# Nanobody replacements against a bacterial anti-sigma factor antagonist

The target is a bacterial anti-sigma factor antagonist.

Target sequence: MELNTNLENDVLIIEIIGHLDTVTAPVYEKKMLELMADNQLFAADCSQLDYVSSSGLRVLLMTLKTITNKGGKFILYGLQEPVLEVFKICRFDNLFSIVADKEAALQQIND

Starting nanobody binder, numbered sequentially along its chain: EVQLVESGGGVVQPGGSLRLSCVASRIDFEDSVMAWYRQTPGNQRDWLATILDSRNIAYADSVKGRFTVSRDNAKNTVYLQMNSLRPEDTALYYCRDDLDGYWGQGTLVTVSS

Here is the predicted structure of the unmutated complex.
């Protein structure tokens, strides 16, 4: 699992690559805690996120909780169909802001 | 062992209100994703509401505006406030830990005149 970052107009773009599972979730958590200390607006590029386990869902939900409690926004985009189906089966697509692409994510953050 | 125990069900007239409680034990409640479901005989359980925290709550369209979910992490308890109850709300009501998949035993709500 790789996690790349790019700052665009006060929005931190986070590219999540590979698997988010029991093994990689702690690495994601540590990095996100560092990033959340200095940033409040996040857009997660999930276009190369191939797999999410229940451990992966948990750390994504904790990210959502932490960011929103600080008054920020956390938006997911580019979810692949197999991963999006996992969100829908768990009904977590009703909790997250999920949009098609980066342009939609940046527009929703400005709303 | 994990236990989720619902309470607060009963018989109420149409238009009435009830507040359901679900007390959780032996889970990491503060970090849990709690939900309410209901079931009528012969049907699958219907999702009603999900709560991560006070800022992150979702409702099914069928109950939006009438039902309110809340939680008290100090008491390991999730609540469902049900207002403007209708006969079609008659069901067995369950709480669930949606991430870890634990279910309660259910509490019966009957709405009848």
């Amino acid at each position: 699992m790789e996690l790349n970052t790019n700052l665009e107009n006060d929005v931190l773009i986070i590219e999540i690559i590979g698997h988010l599972d029991t093994v990689t979730a702690p690495v994601y958590e540590k990095k996100m805690l560092e990033l959340m200390a200095d940033n409040q607006l996040f857009a997660a590029d999930c276009s190369q996120l191939d797999y999410v386990s229940s451990s992966g869902l948990r750390v994504l939900l904790m990210t959502l909780k932490t960011i929103t409690n600080k008054g920020g926004k956390f938006i997911l985009y580019g979810l692949q169909e197999p991963v999006l189906e996992v969100f829908k089966i768990c009904r977590f697509d009703n909790l997250f802001s999920i949009v098609a692409d980066k342009e939609a994510a940046l527009q929703q953050i400005n709303d | 062992e994990v236990q989720l125990v619902e309470s607060g069900g009963g018989v109420v007239q149409p238009g009435g209100s009830l507040r359901l409680s679900c007390v959780a034990s032996r889970i990491d409640f503060e970090d849990s994703v709690m939900a309410w479901y209901r079931q009528t005989p012969g049907n699958q359980r219907d999702w009603l509401a999900t709560i991560l925290d006070s800022r992150n709550i979702a409702y099914a369209d069928s109950v939006k505006g009438r039902f309110t979910v809340s939680r008290d992490n100090a008491k390991n308890t999730v609540y469902l406030q049900m207002n403007s109850l209708r006969p079609e709300d008659t069901a067995l009501y369950y709480c669930r830990d949606d991430l870890d998949g634990y279910w309660g035993q259910g509490t019966l709500v009957t709405v009848s005149s």

Every structure and binding effect described here is computed rather than measured.

## Mutant 1: D31N

Binder D31, in CDR1, rests against target M62 and forms a salt bridge with target K65. Is D31N predicted to hold the target more firmly than the parent sequence, the best design so far?

Result: No, about as firmly, so the starting design remains the parent sequence. N31 keeps the contact with target M62 but loses the salt bridge, which suggests that a negative charge is dispensable here.

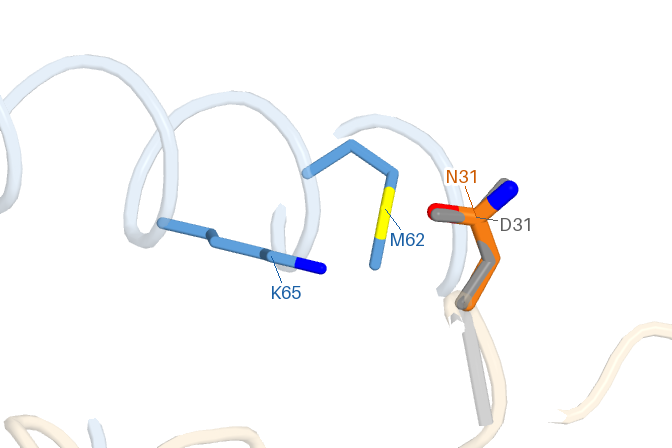
D31N beside target M62 and K65, with the old side chain in gray, the new one in orange and target residues in blue. Dashes in these pictures mark polar contacts in a single prediction; some don't hold up in repeat predictions, and the text doesn't count them.

## Mutant 2: R55L/D98E

Binder R55, in CDR2, lies against target N69 and hydrogen-bonds to it, while binder D98, in CDR3, touches target F92. What is the expected affinity change for R55L/D98E?

Result: An increase, and both replacements enter the parent sequence. L55 touches target N69 without the hydrogen bond, and E98 still meets target F92. The longer glutamate may fit the ring better, but neither replacement can be credited separately.

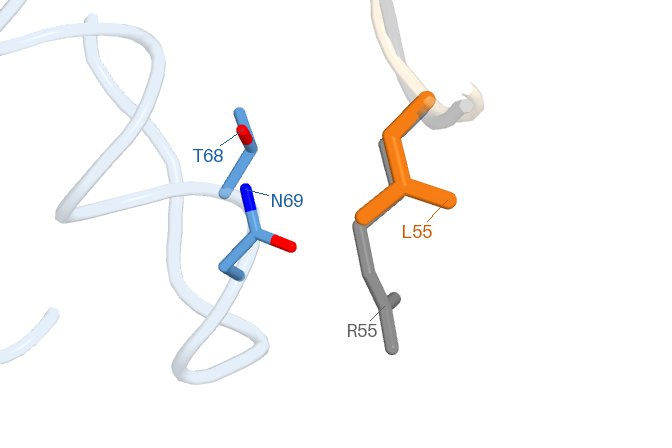
R55L with target T68 and N69.

## Mutant 3: E98S

Binder E98 now sits against target F92. Which label fits the predicted effect of E98S: beneficial, detrimental or neutral?

Result: Detrimental, so E98 stays. Serine also touches target F92, and the contacts alone do not explain the loss. Its shorter side chain may cover less of the ring.

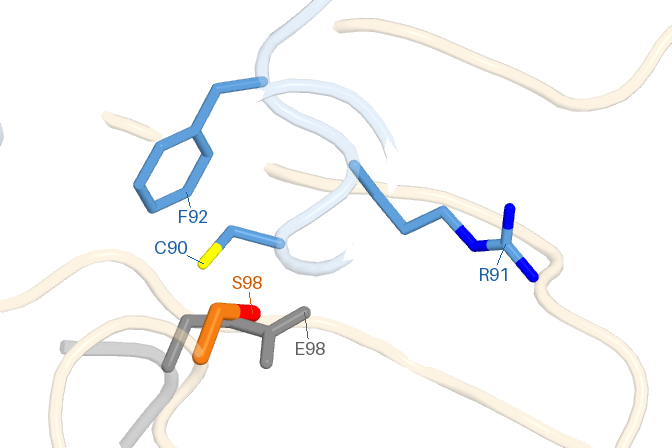
E98S with target C90, R91 and F92.

## Mutant 4: L52A/D53Q

In the binder's CDR2, L52 leans on target L61 and K65, and D53 hydrogen-bonds to target N69. Is L52A/D53Q expected to bind more firmly than the parent sequence?

Result: No, less firmly, and the pair is dropped. A52 only grazes target L61, K65 and L95. Q53 keeps the bond to target N69, touches target K65 and bonds to its backbone. Other contacts rearrange, with binder D31 leaving target M62 and binder E98 leaving target F92. Lost leucine packing may outweigh the added hydrogen bond, although either replacement could be responsible.

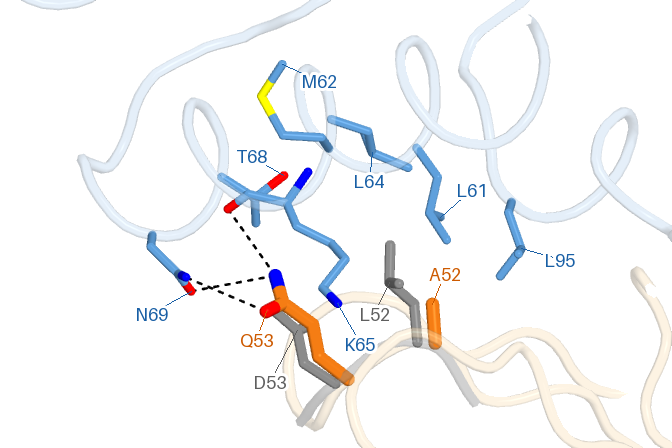
L52A/D53Q among target residues including L61, K65, N69 and L95.

## Mutant 5: E98R/L99Y

In the binder's CDR3, E98 touches target F92, and L99 contacts target R58, L61 and F92. How is affinity expected to change with E98R/L99Y?

Result: A large decrease, so the parent sequence stands. The mutant cannot be placed reliably on the target, leaving its contacts unknown. Arginine might be repelled by nearby target arginines, or tyrosine might be too bulky for the leucine's place.

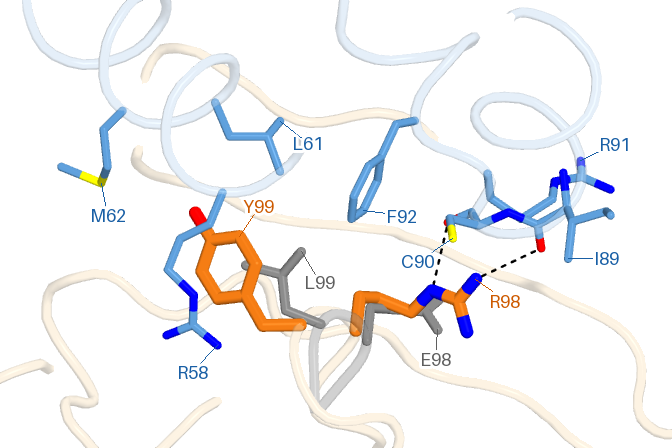
E98R/L99Y with target residues including R58, L61, R91 and F92.

## Mutant 6: D31F/L52W

Binder D31 touches target M62 and pairs with target K65, while binder L52 lies on target L61 and K65. Is the aromatic pair D31F/L52W predicted to be beneficial, detrimental or neutral?

Result: Strongly detrimental, and neither replacement is kept. The binder shifts, and W52 meets target R91 and L95 instead. F31 touches target M62 and K65 and makes a backbone hydrogen bond with target R58, while binder D53 loses its bond to target N69. One or both rings may be too large for the original arrangement.

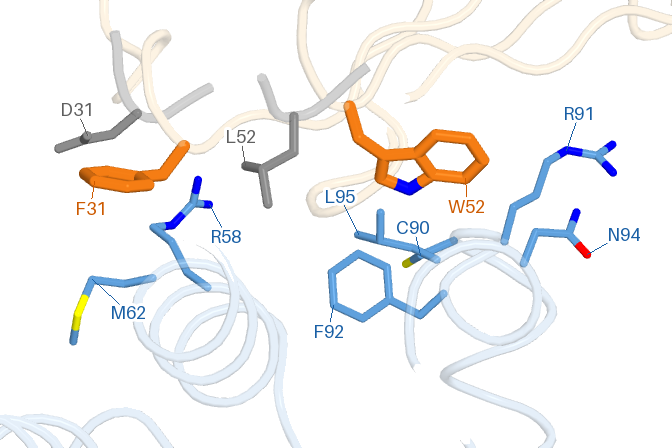
D31F/L52W with target residues including R58, M62, R91 and L95.

## Mutant 7: I57V

Binder I57, in CDR2, only brushes target L95. Does I57V give firmer modelled binding than the parent sequence?

Result: No, binding is about as firm, and I57 stays. V57 makes the same faint contact, and binder L52 picks up target L64. The missing methyl group probably contributes little at this edge of the interface.

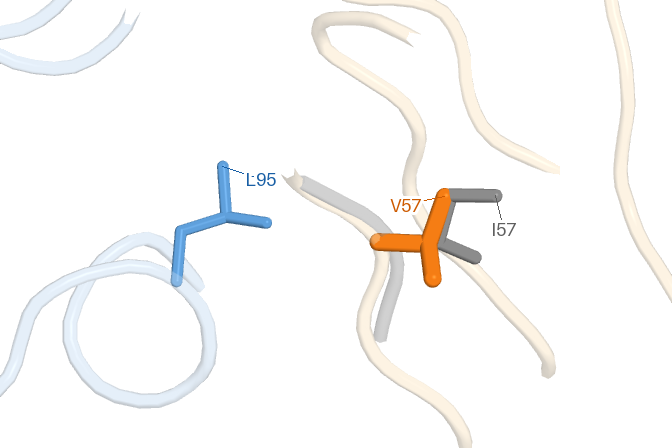
I57V near target L95.

## Mutant 8: D31G/D100S

Binder D31 touches target M62 and forms a salt bridge with target K65. Binder D100, in CDR3, forms another with target R58. What affinity change is predicted for D31G/D100S?

Result: A large decrease, so both aspartates remain. The binder adopts a different pose, in which G31 makes a backbone hydrogen bond with target S54 and S100 has no consistent partner. Since D31N is tolerated, the cause may be the lost bridge to target R58, the absence of a side chain at binder position 31, or both.

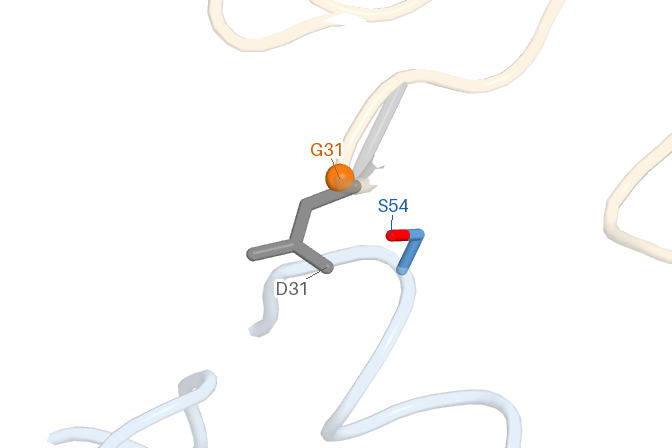
D31G near target S54, with the old binder laid onto the new pose.

## Mutant 9: I57L

Binder I57 makes glancing contact with target L95, and leucine offers the same size with different branching. Choose a label for the computed effect of I57L: beneficial, detrimental or neutral?

Result: Neutral, leaving the parent sequence unchanged. The new leucine also just skims target L95. Together with I57V, this suggests that the exact aliphatic shape matters little here.

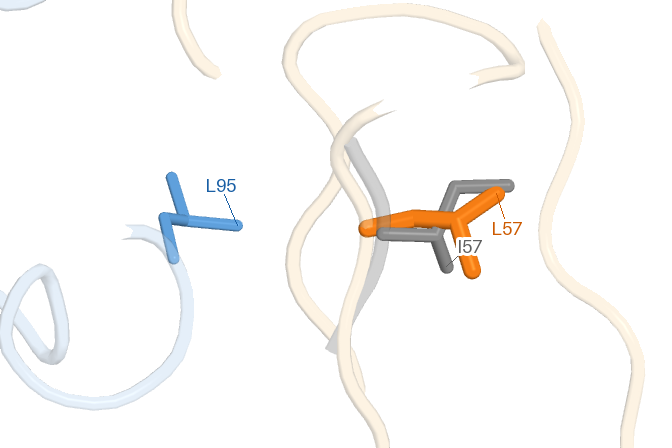
I57L near target L95.

## Mutant 10: D31M/L52V

Binder D31 contacts target M62 and K65, and binder L52 contacts target L61 and K65. Is the target predicted to be held more firmly with D31M/L52V?

Result: No, far less firmly, and the mutant is set aside. M31 keeps target M62 but has no salt bridge. V52 touches target K65 and L95 but misses L61, while binder L99 gains target L57. As with alanine, a shorter residue at binder position 52 may leave a gap, though methionine could share the blame.

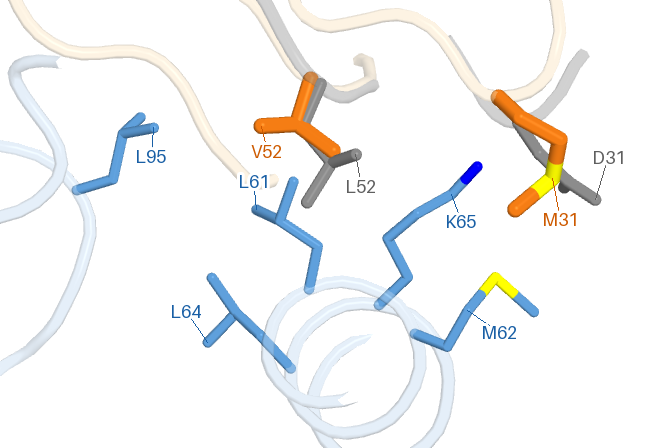
D31M/L52V with target L61, M62, L64, K65 and L95.

## Mutant 11: L55R/A58F

In the binder's CDR2, L55 touches target N69 and A58 sits against target N94. What is the expected affinity change for L55R/A58F?

Result: A large decrease, so neither is carried forward. No dependable bound arrangement emerges. Arginine at binder position 55 is compatible with the starting pose, so crowding by phenylalanine is a plausible cause, but this pair does not isolate it.

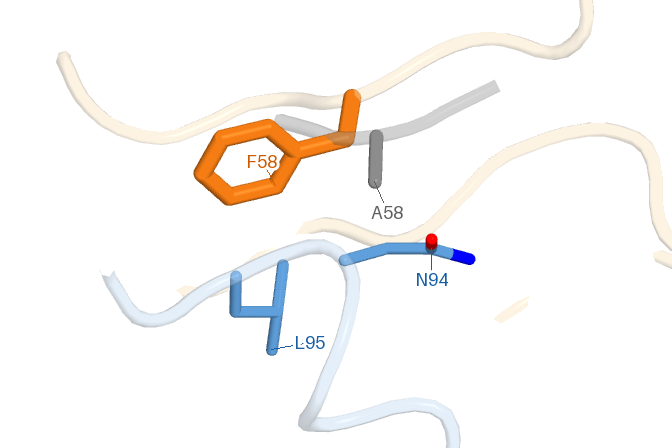
A58F with target N94 and L95.

## Mutant 12: E30Q/N56Y

Binder E30, in CDR1, makes a backbone hydrogen bond with target K65. Binder N56, in CDR2, touches target L64 and hydrogen-bonds to target T68. Should the prediction for E30Q/N56Y read beneficial, detrimental or neutral?

Result: Strongly detrimental, and the parent sequence is retained. The pose is too uncertain to assign contacts. Glutamine could still make a backbone bond, so suspicion falls on fitting tyrosine into asparagine's small space, though that replacement is not tested alone.

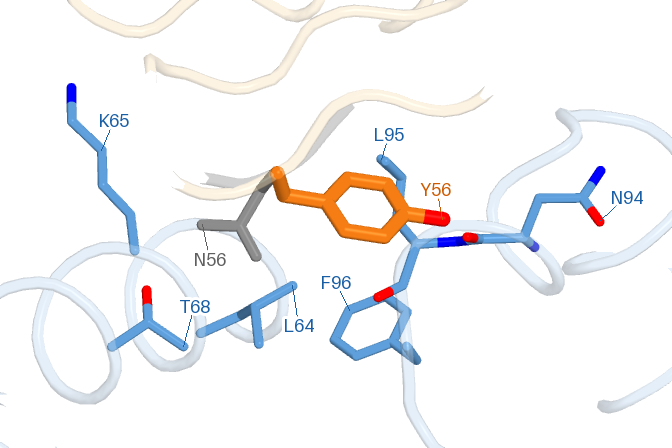
N56Y near target residues including L64, K65 and T68, with the mutant laid onto the earlier design's pose.

## Mutant 13: D53S

Binder D53 hydrogen-bonds to target N69. Is D53S computed to bind more firmly than the parent sequence?

Result: No, about equally firmly, so D53 stays. S53 rests on target K65 instead, binder L55 also loses target N69, and binder L52 gains target L64. The lost contacts may be minor, or the new packing may offset them.

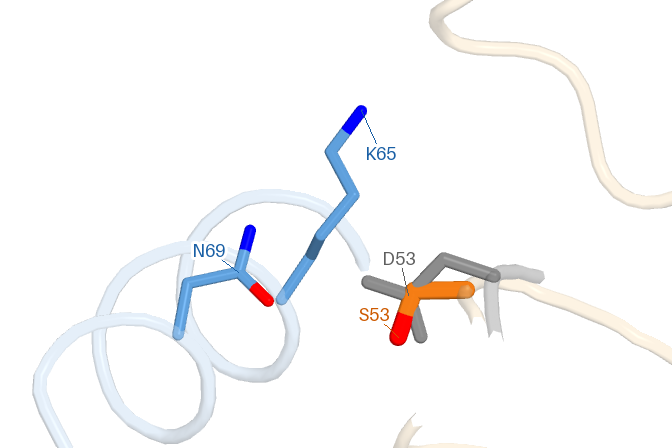
D53S with target K65 and N69.

## Mutant 14: T50M

Binder T50, in CDR2, touches target L95. Which way is affinity expected to move with T50M, if at all?

Result: It increases, and M50 joins the parent sequence. Methionine reaches target R91 and F92 as well as L95. Binder V33 also gains target L61, and binder Y37 hydrogen-bonds to target R91. The longer, flexible, nonpolar side chain probably fills space over this largely hydrophobic patch that threonine leaves open.

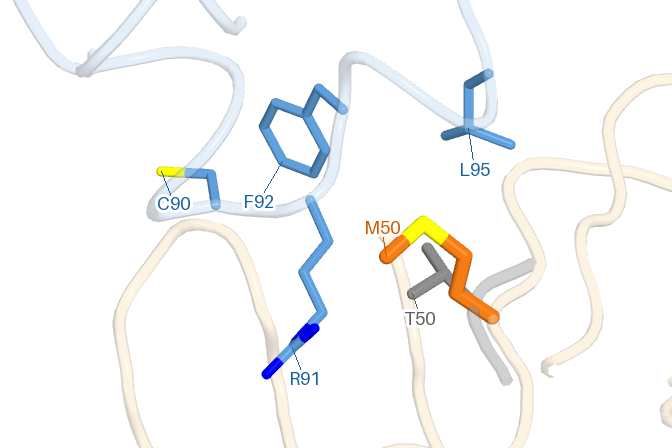
T50M with target C90, R91, F92 and L95.

## Mutant 15: L52M/D53N

Binder L52 lies on target L61 and K65, while binder D53 now touches target K65 and hydrogen-bonds to target N69. Is the modelled effect of L52M/D53N beneficial, detrimental or neutral?

Result: Strongly detrimental, so both replacements are discarded. M52 contacts target L61, L64 and K65, and N53 keeps the bond to target N69. Binder V33 loses target L61, and binder L55 loses target N69. These modest differences do not explain so large a drop.

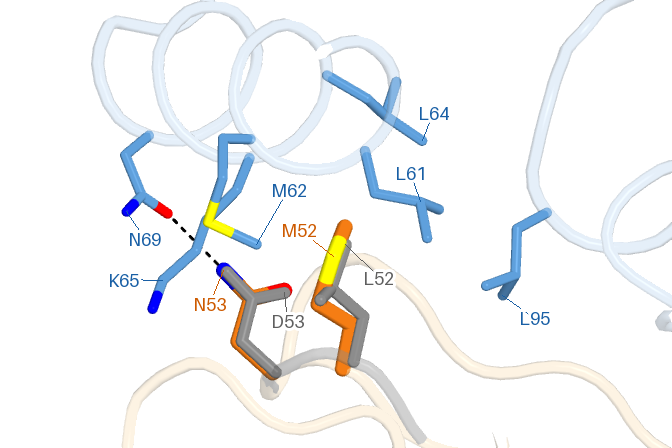
L52M/D53N among target residues including L61, L64, K65 and N69.

## Mutant 16: D31N/E98Q

Binder D31 touches target M62 and forms a salt bridge with target K65, and binder E98 rests on target F92. Is D31N/E98Q, which turns both acids into amides, predicted to grip the target more firmly?

Result: Yes, more firmly, and this becomes the parent sequence. N31 keeps target M62 and hydrogen-bonds to target K65. Q98 keeps target F92 and adds a hydrogen bond to the backbone of target C90, while binder Y37 loses its bond to target R91.

Unlike a charged glutamate, glutamine can donate a hydrogen bond to a backbone carbonyl, which may explain the gain. D31N alone is neutral, but on an earlier parent sequence, so it may still contribute here.

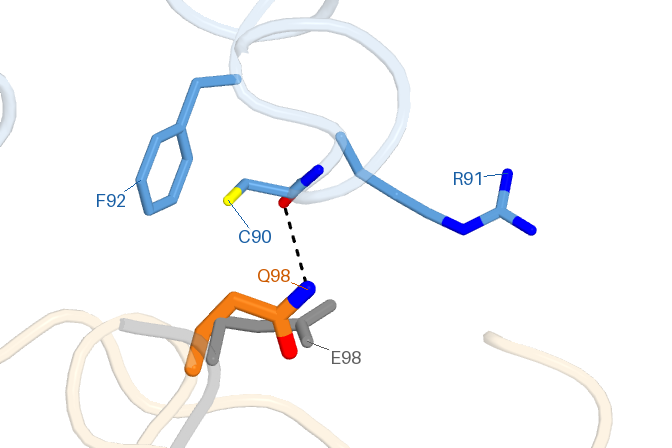
E98Q with target C90, R91 and F92.

## Mutant 17: L99G

Binder L99 now nestles among target S54, L57, R58 and F92. What affinity change is expected for L99G?

Result: A decrease, so L99 is retained. Glycine keeps only a faint contact with target F92. The loss probably reflects missing nonpolar packing, and perhaps a more flexible CDR3.

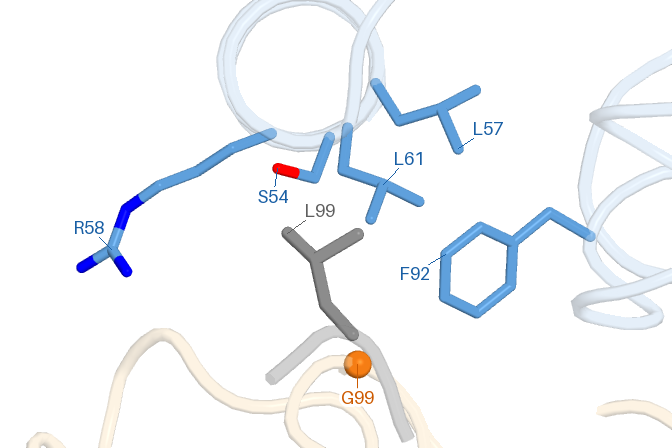
L99G with target S54, L57, R58, L61 and F92.

## Mutant 18: Q98G

Binder Q98 bonds to the backbone of target C90 and lies against target F92. Which label does the prediction give Q98G: beneficial, detrimental or neutral?

Result: Strongly detrimental, and Q98 stays. The binder takes a different pose, with G98 only brushing target V86 and I89. Together with E98S, this suggests that a side chain of sufficient reach here helps seat CDR3.

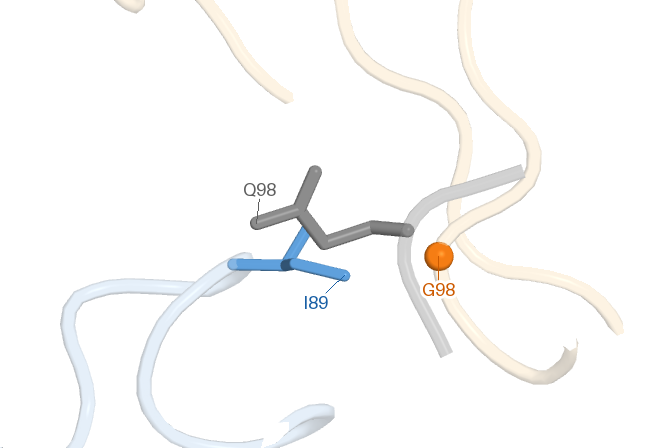
Q98G near target I89, with the old binder laid onto the new pose.

## Mutant 19: E30T

Binder E30 hydrogen-bonds through its backbone to target K65. Is E30T expected to bind more firmly than the parent sequence?

Result: No, about as firmly, so E30 remains. T30 makes the same bond, which suggests that the backbone matters more than the side chain here.

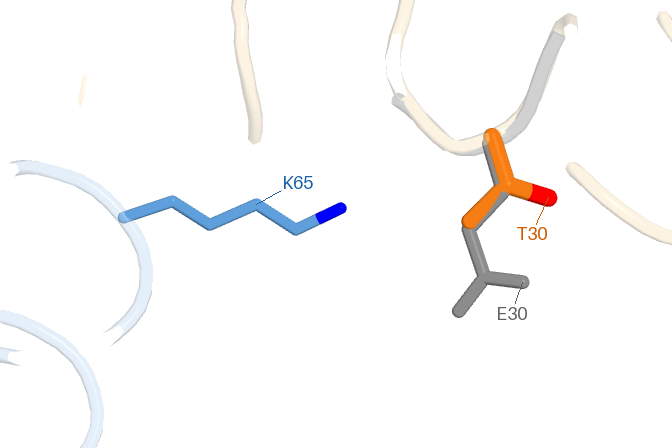
E30T with target K65.

## The best design

The best design carries D31N/T50M/R55L/D98Q, with position 98 passing through glutamate on the way. It is predicted to bind far better than the starting nanobody, and its interface is modelled with confidence.

Final sequence: EVQLVESGGGVVQPGGSLRLSCVASRIDFENSVMAWYRQTPGNQRDWLAMILDSLNIAYADSVKGRFTVSRDNAKNTVYLQMNSLRPEDTALYYCRDQLDGYWGQGTLVTVSS

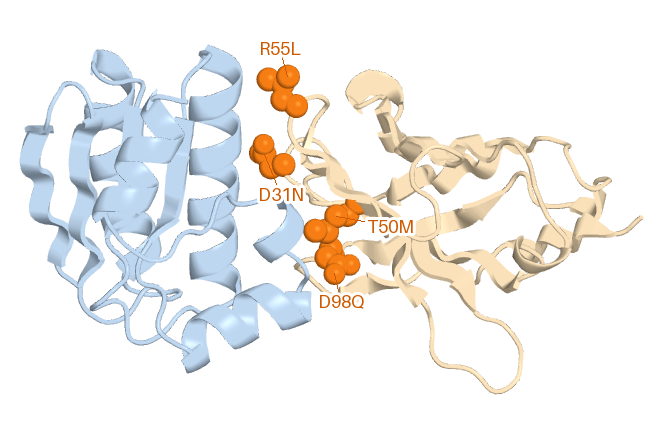
The whole final complex, with the target in pale blue, the binder in pale orange and the side chains that differ from the start as orange spheres.

## What this target wants from a binder

The predictions favor nonpolar coverage of the mostly helical surface around target L57, L61, F92 and L95. On the binder, that means methionine at 50, the only replacement to help on its own, and leucine at 99, with V33 alongside. Leucine also appears preferred at 52: every mutant that changes it fares worse, although each carries a second replacement.

Around this core, the predictions favor well-placed polar groups. Binder Q98 reaches the backbone of target C90, and binder N31 meets target K65 without needing a charge. Binder N56 bonds to target T68 and binder D100 pairs with target R58; both look worth keeping, though neither is changed alone. Binder positions 30, 53 and 57 tolerate modest single replacements without a predicted gain.

The predictions argue against trimming binder position 98 to serine or glycine, or 99 to glycine. They also suggest caution with bulk, since every mutant that adds an aromatic ring, at binder position 31, 52, 56, 58 or 99, fares far worse, though always as part of a pair of replacements.